# Refining a nanobody against ribosomal protein bL21

The target is bL21 from Saprospira, a protein of the large ribosomal subunit. Its site combines strands bearing both hydrophobic and polar side chains with loop and helical stretches rich in lysine and arginine.

Target sequence: MYAIVEIKGQQFKVSEGQEIFVHRLDAKEGDQVTFDKVLLLAKDDTYQVGQPTVEAKVNTTVLEHLKGDKVIVFKKKRRKGYRKKNGHRQSFTKIKIDSIA

Starting nanobody: QVQLQQSGGGLVQAGGSLRLSCAASGRTSSIDYTGWFRQAPGKEREFVGGILWKFKFPTYADSVRGRFTISRDDAKATVYLQMNSLKPEDTAVYYCATDLDNGAFTDEEYYDIWGQGTQVTVSS

In silico complex, binder last:
């Protein structure tokens, strides 16, 4: 099961247990944050499309706040060495996807 | 192991239409989402739209919503970007991308595989 959720003007494909980086949230480490701009909810071979949103929520826990440099380094563990150093001074928040319901 | 080949660009007058193609080859069964980006002269690359392959679910940037349409041909493993009502400000190199990492599909940094780019020029 996964969802398409809009967070801070960006759209993410998320599943339970994932850790993702979003633009800085106004929250403390350990806080629980819920996002309700769910555009699509997919389960097995079926899905619900929002008009404009699906009645579902993405519950998350704030893990840490960090600068864009750390986010670029984290991405490189997954990618073949591509770099974009000087364009990323934004603050990010790492969140864990606890549940989608 | 996936390669993207783009086609369909060119010169068109304002108000006109173009269709861009992004043909995938290789392990195309592993493709989940294909995104379209563009880079105008002197500007940063920006998200245009994209499509979830399994459900053919398209998403669009606000600047192109209602004018651009994204579709996919299952048999040809090809994603199309239909651009209608083109404006001079749509002039850019257009890129398709896939192999999305666990991140925002509107952010170019999460894509590992890119097409070669297609120039679109809209004259007034």
């Amino acid at each position: 099961m996964y969802a398409i959720v809009e967070i801070k003007g960006q759209q993410f494909k998320v599943s339970e247990g994932q850790e993702i980086f979003v633009h800085r949230l106004d929250a403390k480490e350990g806080d629980q944050v819920t996002f309700d701009k769910v555009l699509l909810l997919a389960k097995d071979d079926t899905y619900q499309v929002g008009q404009p949103t699906v009645e579902a929520k993405v519950n998350t826990t704030v893990l840490e706040h960090l600068k864009g440099d750390k986010v670029i380094v984290f991405k490189k563990k997954r990618r073949k060495g591509y770099r974009k150093k000087n364009g990323h001074r934004q603050s990010f928040t790492k969140i864990k996807i606890d549940s989608i319901a | 192991q996936v390669q993207l080949q783009q086609s369909g660009g060119g010169l068109v007058q304002a108000g006109g239409s173009l269709r861009l193609s992004c043909a995938a080859s290789g392990r195309t069964s592993s493709i989940d989402y294909t995104g379209w980006f563009r880079q105008a002269p002197g500007k940063e690359r920006e998200f245009v739209g994209g499509i979830l392959w399994k459900f053919k679910f398209p998403t669009y940037a606000d600047s192109v919503r209602g004018r651009f349409t994204i579709s996919r041909d299952d048999a040809k493993a090809t994603v199309y970007l239909q651009m209608n009502s083109l404006k001079p400000e749509d002039t850019a190199v257009y890129y398709c991308a896939t192999d999305l990492d666990n991140g925002a599909f509107t952010d170019e940094e999460y894509y590992d595989i890119w097409g070669q780019g297609t120039q679109v020029t809209v004259s007034s």

All structures and binding outcomes here are computer predictions, not measurements. Residues are numbered sequentially along each chain, not by an antibody scheme. Each step swaps nanobody residues in the current lead, the best design so far, and is compared with it.

## Step 1: Gly103, Phe105 and Glu109

CDR3 receives isoleucine in place of Gly103, leucine in place of Phe105 and aspartate in place of Glu109. The starting design has no reliable pose from which to read contacts.

Predicted affinity increases, and this becomes the current lead. Ile103 and Leu105 form backbone-to-backbone hydrogen bonds with target Lys13 and Gln11, respectively. Ile103 also rests on target Ile20, and Leu105 on Ile4, Gln11 and Phe12, while Asp109 only grazes the surface. Strand-like pairing probably anchors the loop, though no single swap can be credited.

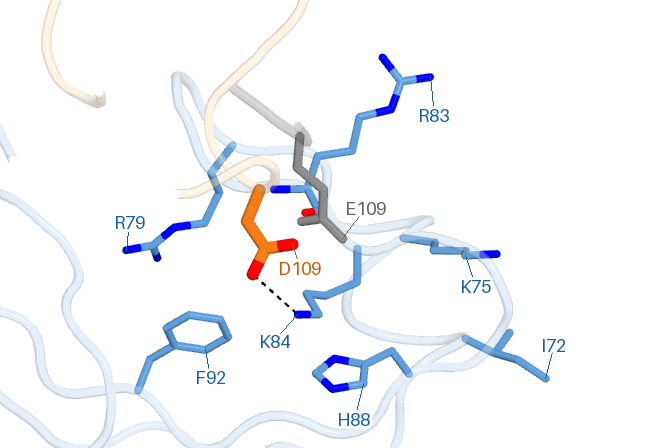
Aspartate in place of Glu109 near target Lys75 and Phe92, with the old side chain gray, the new one orange and target residues blue. In every panel, a dashed line is a polar contact in that particular model; the description keeps to bonds found in a majority of the models.

## Step 2: Asp109

Next comes tyrosine in place of Asp109, which brushes target Tyr82 and Phe92.

Predicted affinity is essentially unchanged, so aspartate stays. The ring lies against target Ile72 and Phe92, but the added contact brings no evident benefit.

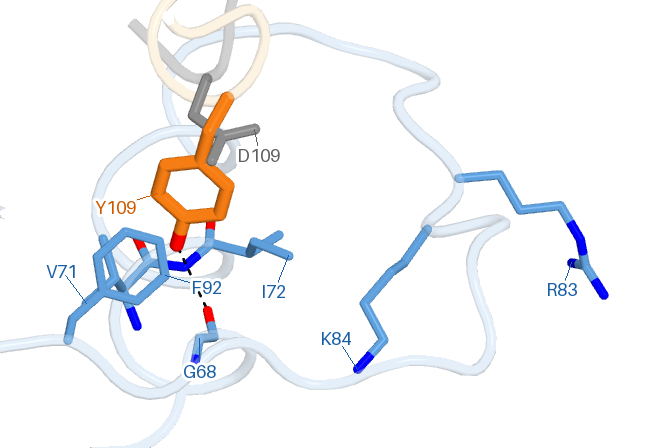
Tyrosine in place of Asp109, with target Ile72 and Phe92.

## Step 3: Thr106

This step puts proline in place of CDR3's Thr106, which hydrogen-bonds to target Gln10 and the Gln11 backbone.

The swap is predicted to impair binding and is dropped. No reliable pose emerges. Proline has neither a hydroxyl nor a backbone NH, so it probably cannot sustain those bonds.

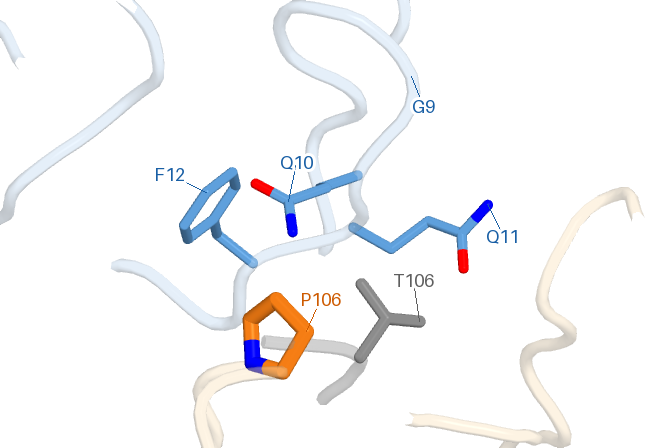
Proline in place of Thr106, with target Gln10 and Gln11.

## Step 4: Asp32, Leu52 and Tyr110

The variant has alanine in place of Asp32 (CDR1), methionine in place of Leu52 (CDR2) and aspartate in place of Tyr110 (CDR3). Asp32 forms a salt bridge with target Lys13, and Leu52 skims Tyr2, Ile4 and Leu40. Tyr110 lies against target Phe12 and Phe21, hydrogen-bonding to the latter's backbone.

Predicted affinity decreases sharply, and the lead stands. The model cannot place this variant with confidence. Losing the salt bridge or the aromatic contacts could be responsible.

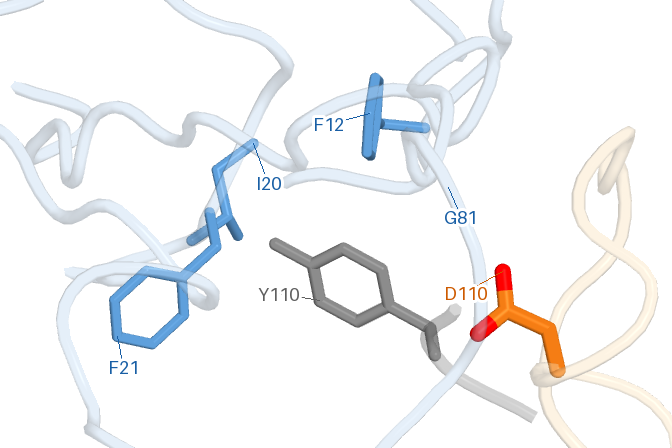
Aspartate in place of Tyr110, with target Phe12 and Phe21.

## Step 5: Thr106 and Asp107

Here we test isoleucine in place of Thr106 and glutamate in place of Asp107. Both original residues hydrogen-bond to target Gln10, Asp107 through its backbone.

The predicted effect is strongly negative, and neither is kept. The pose becomes uncertain. As with proline, position 106 loses its hydroxyl, although the longer glutamate may also interfere.

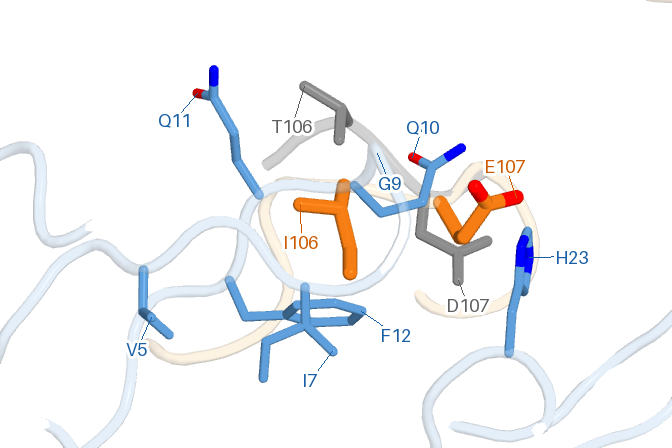
Isoleucine in place of Thr106 and glutamate in place of Asp107, laid onto the lead's pose near target Gln10 and Gln11.

## Step 6: Asp101 and Leu105

CDR3 takes tyrosine in place of Asp101, which has no lasting target contact, and tryptophan in place of Leu105, which nestles among target Ile4, Gln11 and Phe12.

This pair is expected to reduce affinity and is set aside. No dependable pose results. Tryptophan may be too bulky here, but tyrosine could contribute too.

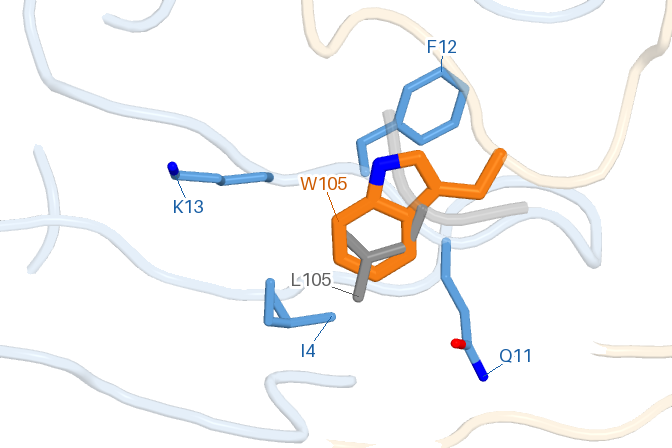
Tryptophan in place of Leu105, with target Ile4, Gln11 and Phe12.

## Step 7: Leu52 and Asp107

The swaps are lysine in place of Leu52, at the edge of target Ile4 and Leu40, and serine in place of Asp107, which leans on target Gln10.

Predicted affinity falls steeply, leaving the lead unchanged. The variant finds no convincing pose, perhaps because of a charge beside hydrophobic residues or a disturbed Gln10 contact.

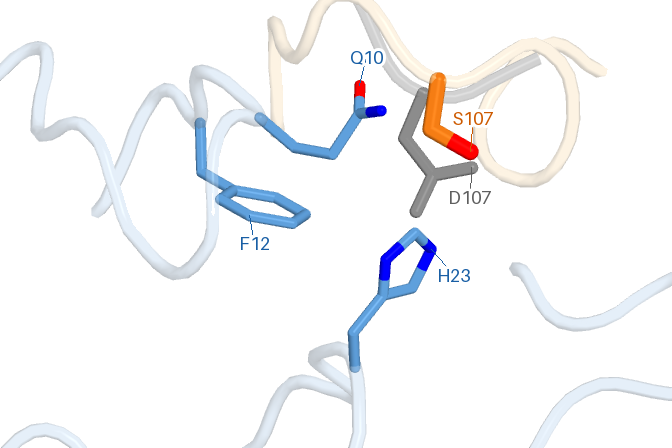
Serine in place of Asp107, laid onto the lead's pose near target Gln10.

## Step 8: Ala104 and Tyr111

CDR3 now gets asparagine in place of Ala104, which lightly touches target Gln11 and Phe12, and phenylalanine in place of Tyr111, which has no steady partner on the target.

Together they are expected to enhance affinity greatly, and both enter the lead. Asn104 hydrogen-bonds to target Gln10 and rests on Phe12, while Phe111 still lacks a steady contact. The pose shifts: nanobody Leu52 meets target Ile4 and nanobody Thr59 meets Gln11, while Thr106 and Asp107 give up their bonds to Gln10. The new amide is a plausible cause, but its effect is not isolated.

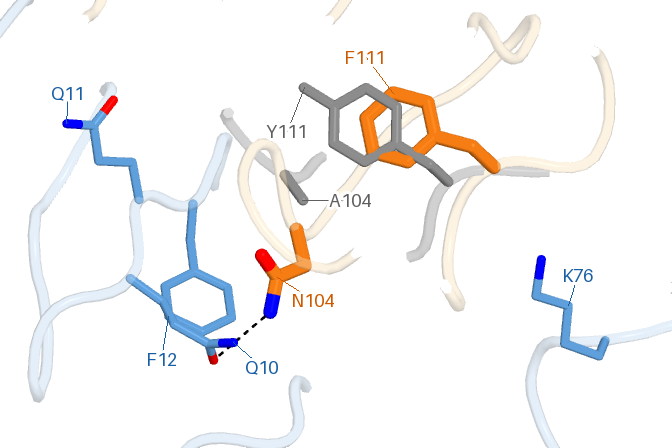
Asparagine in place of Ala104 and phenylalanine in place of Tyr111, with target Gln10, Phe12 and Lys76.

## Step 9: Asp109

We try proline in place of Asp109, now glancing off target Lys75 and Tyr82.

The swap is predicted to impair binding severely, so aspartate remains. Proline does contact target Tyr82. Since tyrosine was tolerated earlier, backbone restriction seems a likelier cause than lost charge.

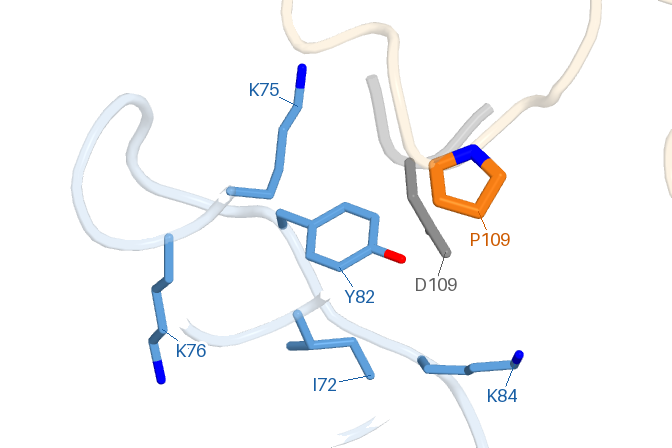
Proline in place of Asp109, with target Lys75 and Tyr82.

## Step 10: Phe57

CDR2 receives valine in place of Phe57, which lies on target Leu39, Leu40 and Val49.

The predicted effect is positive, and Val57 is carried forward. It sits against target Leu40, Tyr47 and Val49, and nanobody Leu52 now reaches Leu40. The smaller side chain probably lets CDR2 settle more snugly on this hydrophobic patch.

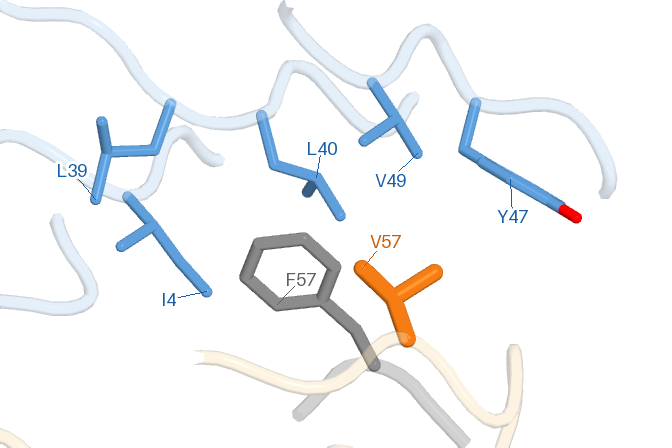
Valine in place of Phe57, with target Leu40, Tyr47 and Val49.

## Step 11: Leu52

This step puts glutamate in place of Leu52, which contacts target Ile4 and Leu40.

Predicted affinity decreases, and leucine is retained. Glutamate hydrogen-bonds to target Tyr2, and new contacts appear elsewhere, but nanobody Lys54 loses its salt bridge with target Asp45. A carboxylate is probably a poor substitute for leucine on this greasy surface.

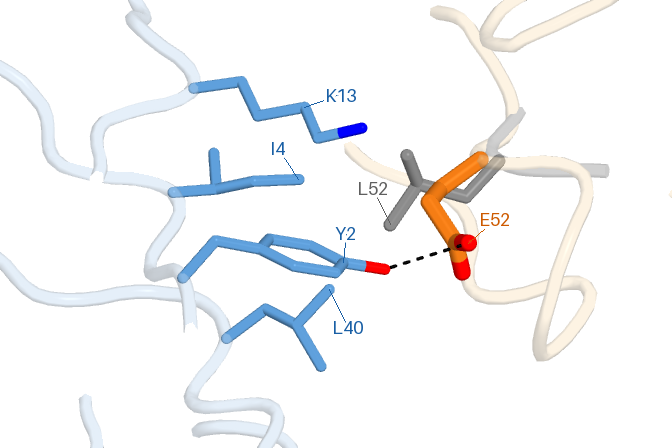
Glutamate in place of Leu52, with target Tyr2, Ile4 and Leu40.

## Step 12: Phe111

Next is threonine in place of Phe111, which has no persistent target contact.

This is expected to reduce affinity greatly and is discarded. The Thr111 backbone hydrogen-bonds to target Arg79, while nanobody Lys54 loses its bond to the target Asp44 backbone. These contacts hardly explain so large a drop; the ring may support CDR3's shape.

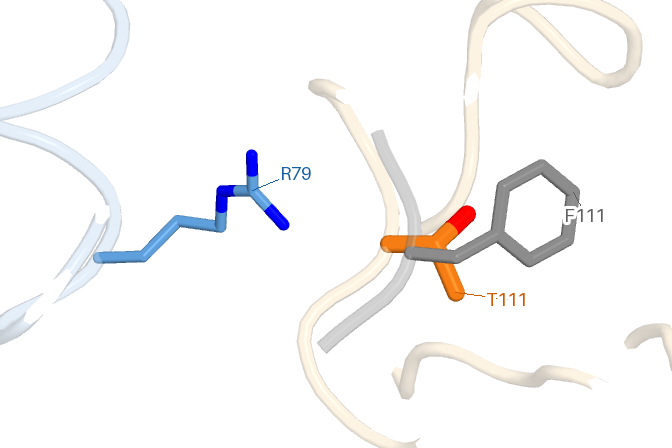
Threonine in place of Phe111, with target Arg79.

## Step 13: Asn104 and Asp109

The variant carries alanine in place of Asn104, which bonds to target Gln10, and glutamate in place of Asp109, now salt-bridged to target Lys85.

The predicted effect is heavily negative, so the lead holds. Ala104 still touches target Phe12 but loses the Gln10 bond, while Glu109 pairs with target Arg79 and Arg83. This fits an important role for Asn104, though glutamate may share the blame.

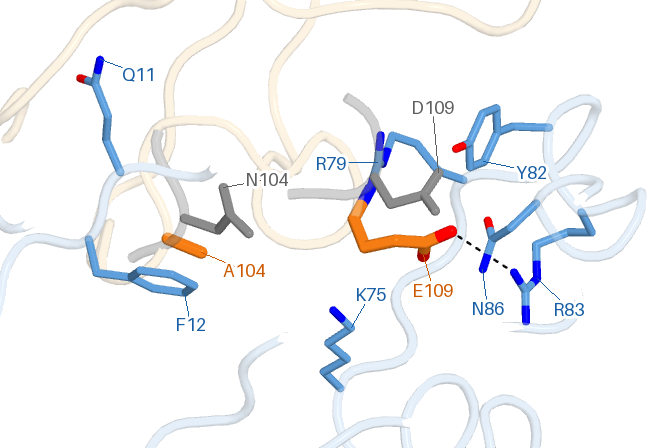
Alanine in place of Asn104 and glutamate in place of Asp109, with target Phe12, Arg79 and Arg83.

## Step 14: Lys54 and Tyr110

We test tryptophan in place of CDR2's Lys54, which engages target Asp45 and the Asp44 backbone, and arginine in place of Tyr110, now resting on target Lys75.

Predicted affinity plunges, and both are rejected. No trustworthy pose remains. Removing a salt bridge and adding positive charge beside a basic stretch could each be costly.

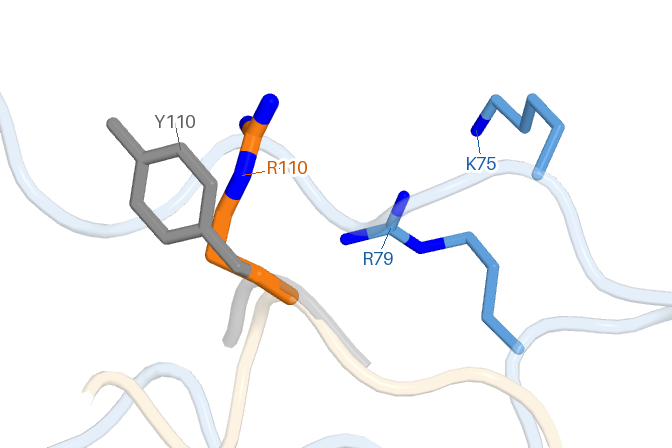
Arginine in place of Tyr110, with target Lys75 and Arg79.

## Step 15: Thr106 and Tyr110

The swaps are serine in place of Thr106, which contacts target Gln10 and Gln11, and threonine in place of Tyr110, the partner of target Lys75.

They are predicted to impair binding and go no further. Serine keeps the hydrogen bond to the Gln11 backbone but loses the snug fit against that residue, and Thr110 only skims Lys75. Both smaller side chains probably cover less surface.

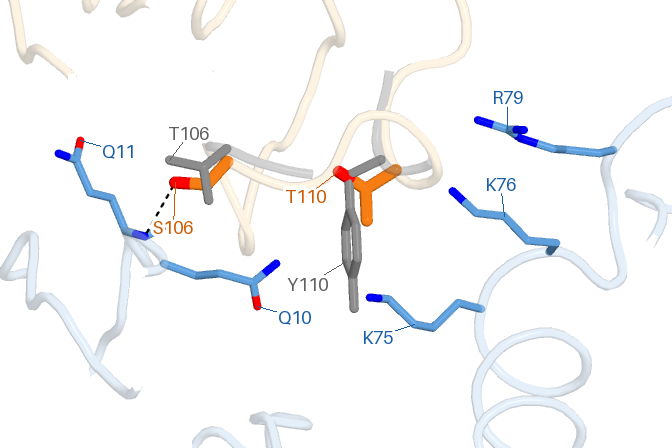
Serine in place of Thr106 and threonine in place of Tyr110, with target Gln10, Gln11 and Lys75.

## Step 16: Thr59 and Tyr110

This variant has histidine in place of CDR2's Thr59, which hydrogen-bonds to target Gln11, and tryptophan in place of Tyr110, beside target Lys75.

Predicted affinity decreases markedly, and neither is adopted. Histidine keeps the Gln11 bond, and tryptophan touches both Lys75 and Arg79 of the target. Further contacts appear elsewhere, so the interface leaves the loss unexplained.

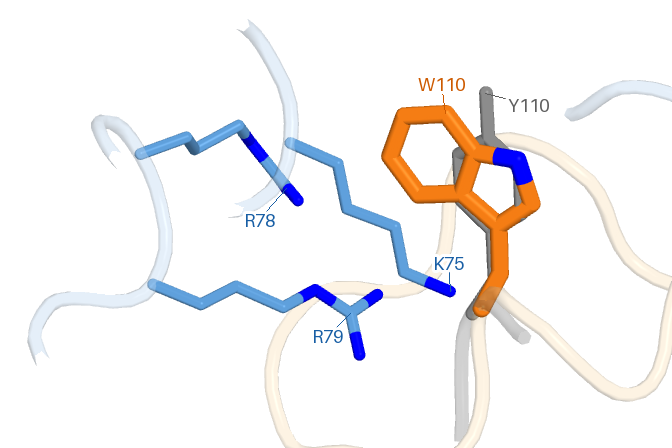
Tryptophan in place of Tyr110, with target Lys75 and Arg79.

## Step 17: Ile103

Now comes valine in place of Ile103, whose backbone pairs with that of target Lys13.

The predicted effect is neutral, and isoleucine stays. Valine preserves the pairing and touches target Ile20, suggesting that either branched side chain suits this strand-like position.

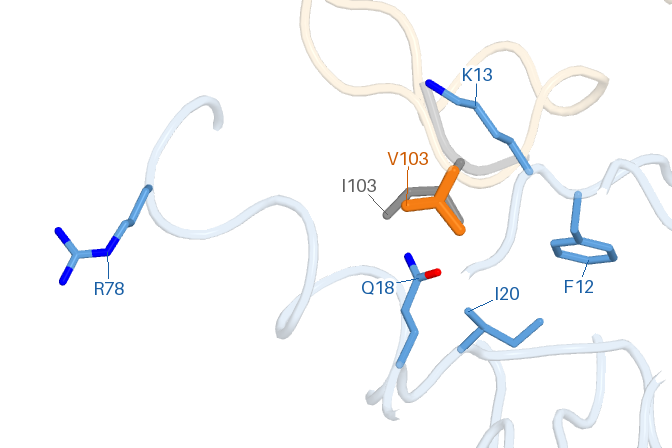
Valine in place of Ile103, with target Lys13 and Ile20.

## Step 18: Ile103 and Asp109

CDR3 takes phenylalanine in place of Ile103, paired with target Lys13, and glutamate in place of Asp109, bridged to target Lys85.

The combination is expected to reduce affinity and is not kept. Phe103 retains the backbone bond and meets target Phe12 and Ile20, but Glu109 makes no salt bridge, and nanobody Phe55 leaves target Thr46. Either the ring's bulk or the longer acid may unsettle the fit.

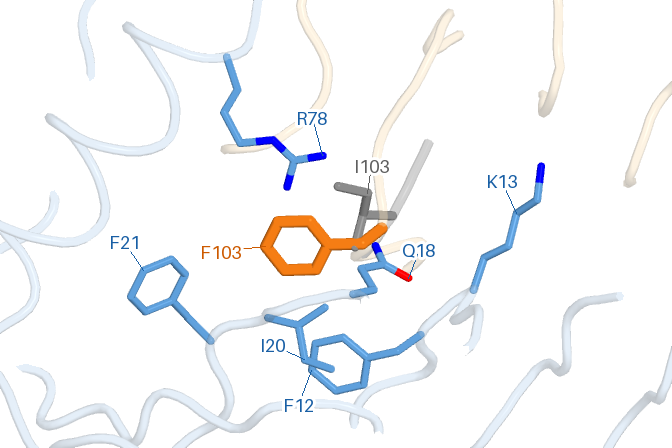
Phenylalanine in place of Ile103, with target Phe12, Lys13 and Ile20.

## Step 19: Asn102

This step puts valine in place of CDR3's Asn102, which just brushes target Lys13.

The swap is predicted to improve binding and joins the lead. Valine lies against Lys13, probably along its nonpolar stem. Nanobody Leu105, Asp107 and Asp109 gain contacts with target Phe12, Gln10 and Tyr82, respectively, while Leu52 leaves Leu40. Valine's preference for extended backbones may steady the paired segment.

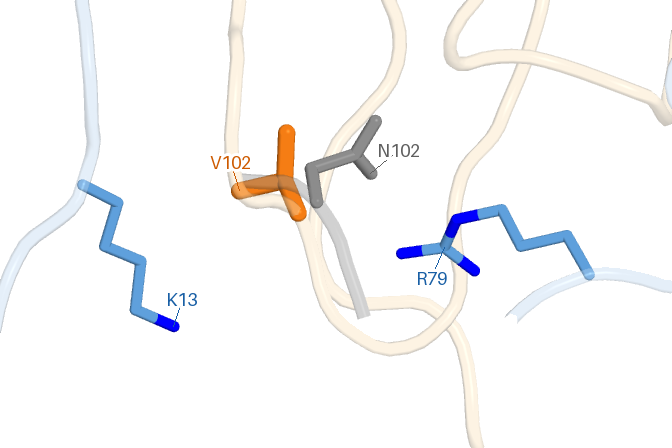
Valine in place of Asn102, with target Lys13 and Arg79.

## The resulting design

The design from step 19 is the best overall, with a confidently modelled interface and far better predicted binding than the start. It carries Val57, Val102, Ile103, Asn104, Leu105, Asp109 and Phe111.

Final nanobody: QVQLQQSGGGLVQAGGSLRLSCAASGRTSSIDYTGWFRQAPGKEREFVGGILWKFKVPTYADSVRGRFTISRDDAKATVYLQMNSLKPEDTAVYYCATDLDVINLTDEDYFDIWGQGTQVTVSS

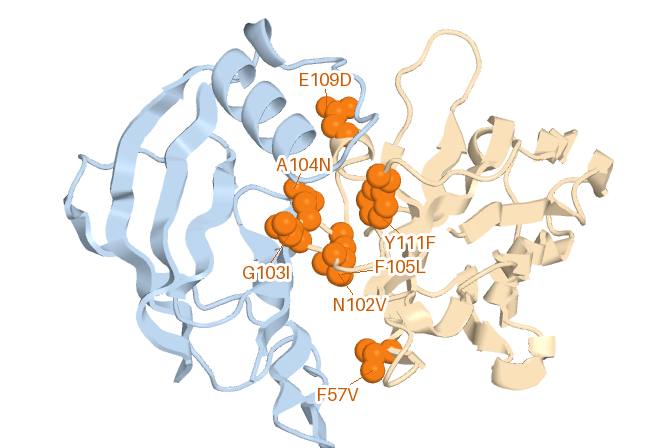
The whole final complex, with the target pale blue, the nanobody pale orange and side chains that differ from the start as orange spheres.

## What this target wants

The predictions favor a CDR3 that pairs its backbone with the target strand running from Gln10 to Lys13. That means compact hydrophobic side chains at nanobody positions 102, 103 and 105, with Asn104, Thr106 and Asp107 supplying hydrogen bonds to the target's glutamines. Nanobody Thr59 also bonds to Gln11, and Asp32 offers a counter-charge to Lys13.

In CDR2, they favor Leu52 and a small hydrophobic residue at 57 facing target Ile4, Leu40, Tyr47 and Val49, with Lys54 opposite target Asp45. Later in CDR3, they favor keeping Tyr110 against target Lys75, and Phe111 despite its lack of steady contact.

The predictions argue against proline at 106 or 109, glutamate at 52 and threonine at 111. Tryptophan at 54, 105 or 110 and glutamate at 109 also fare poorly, though only in combined swaps. Extra contacts alone do not reliably raise predicted affinity.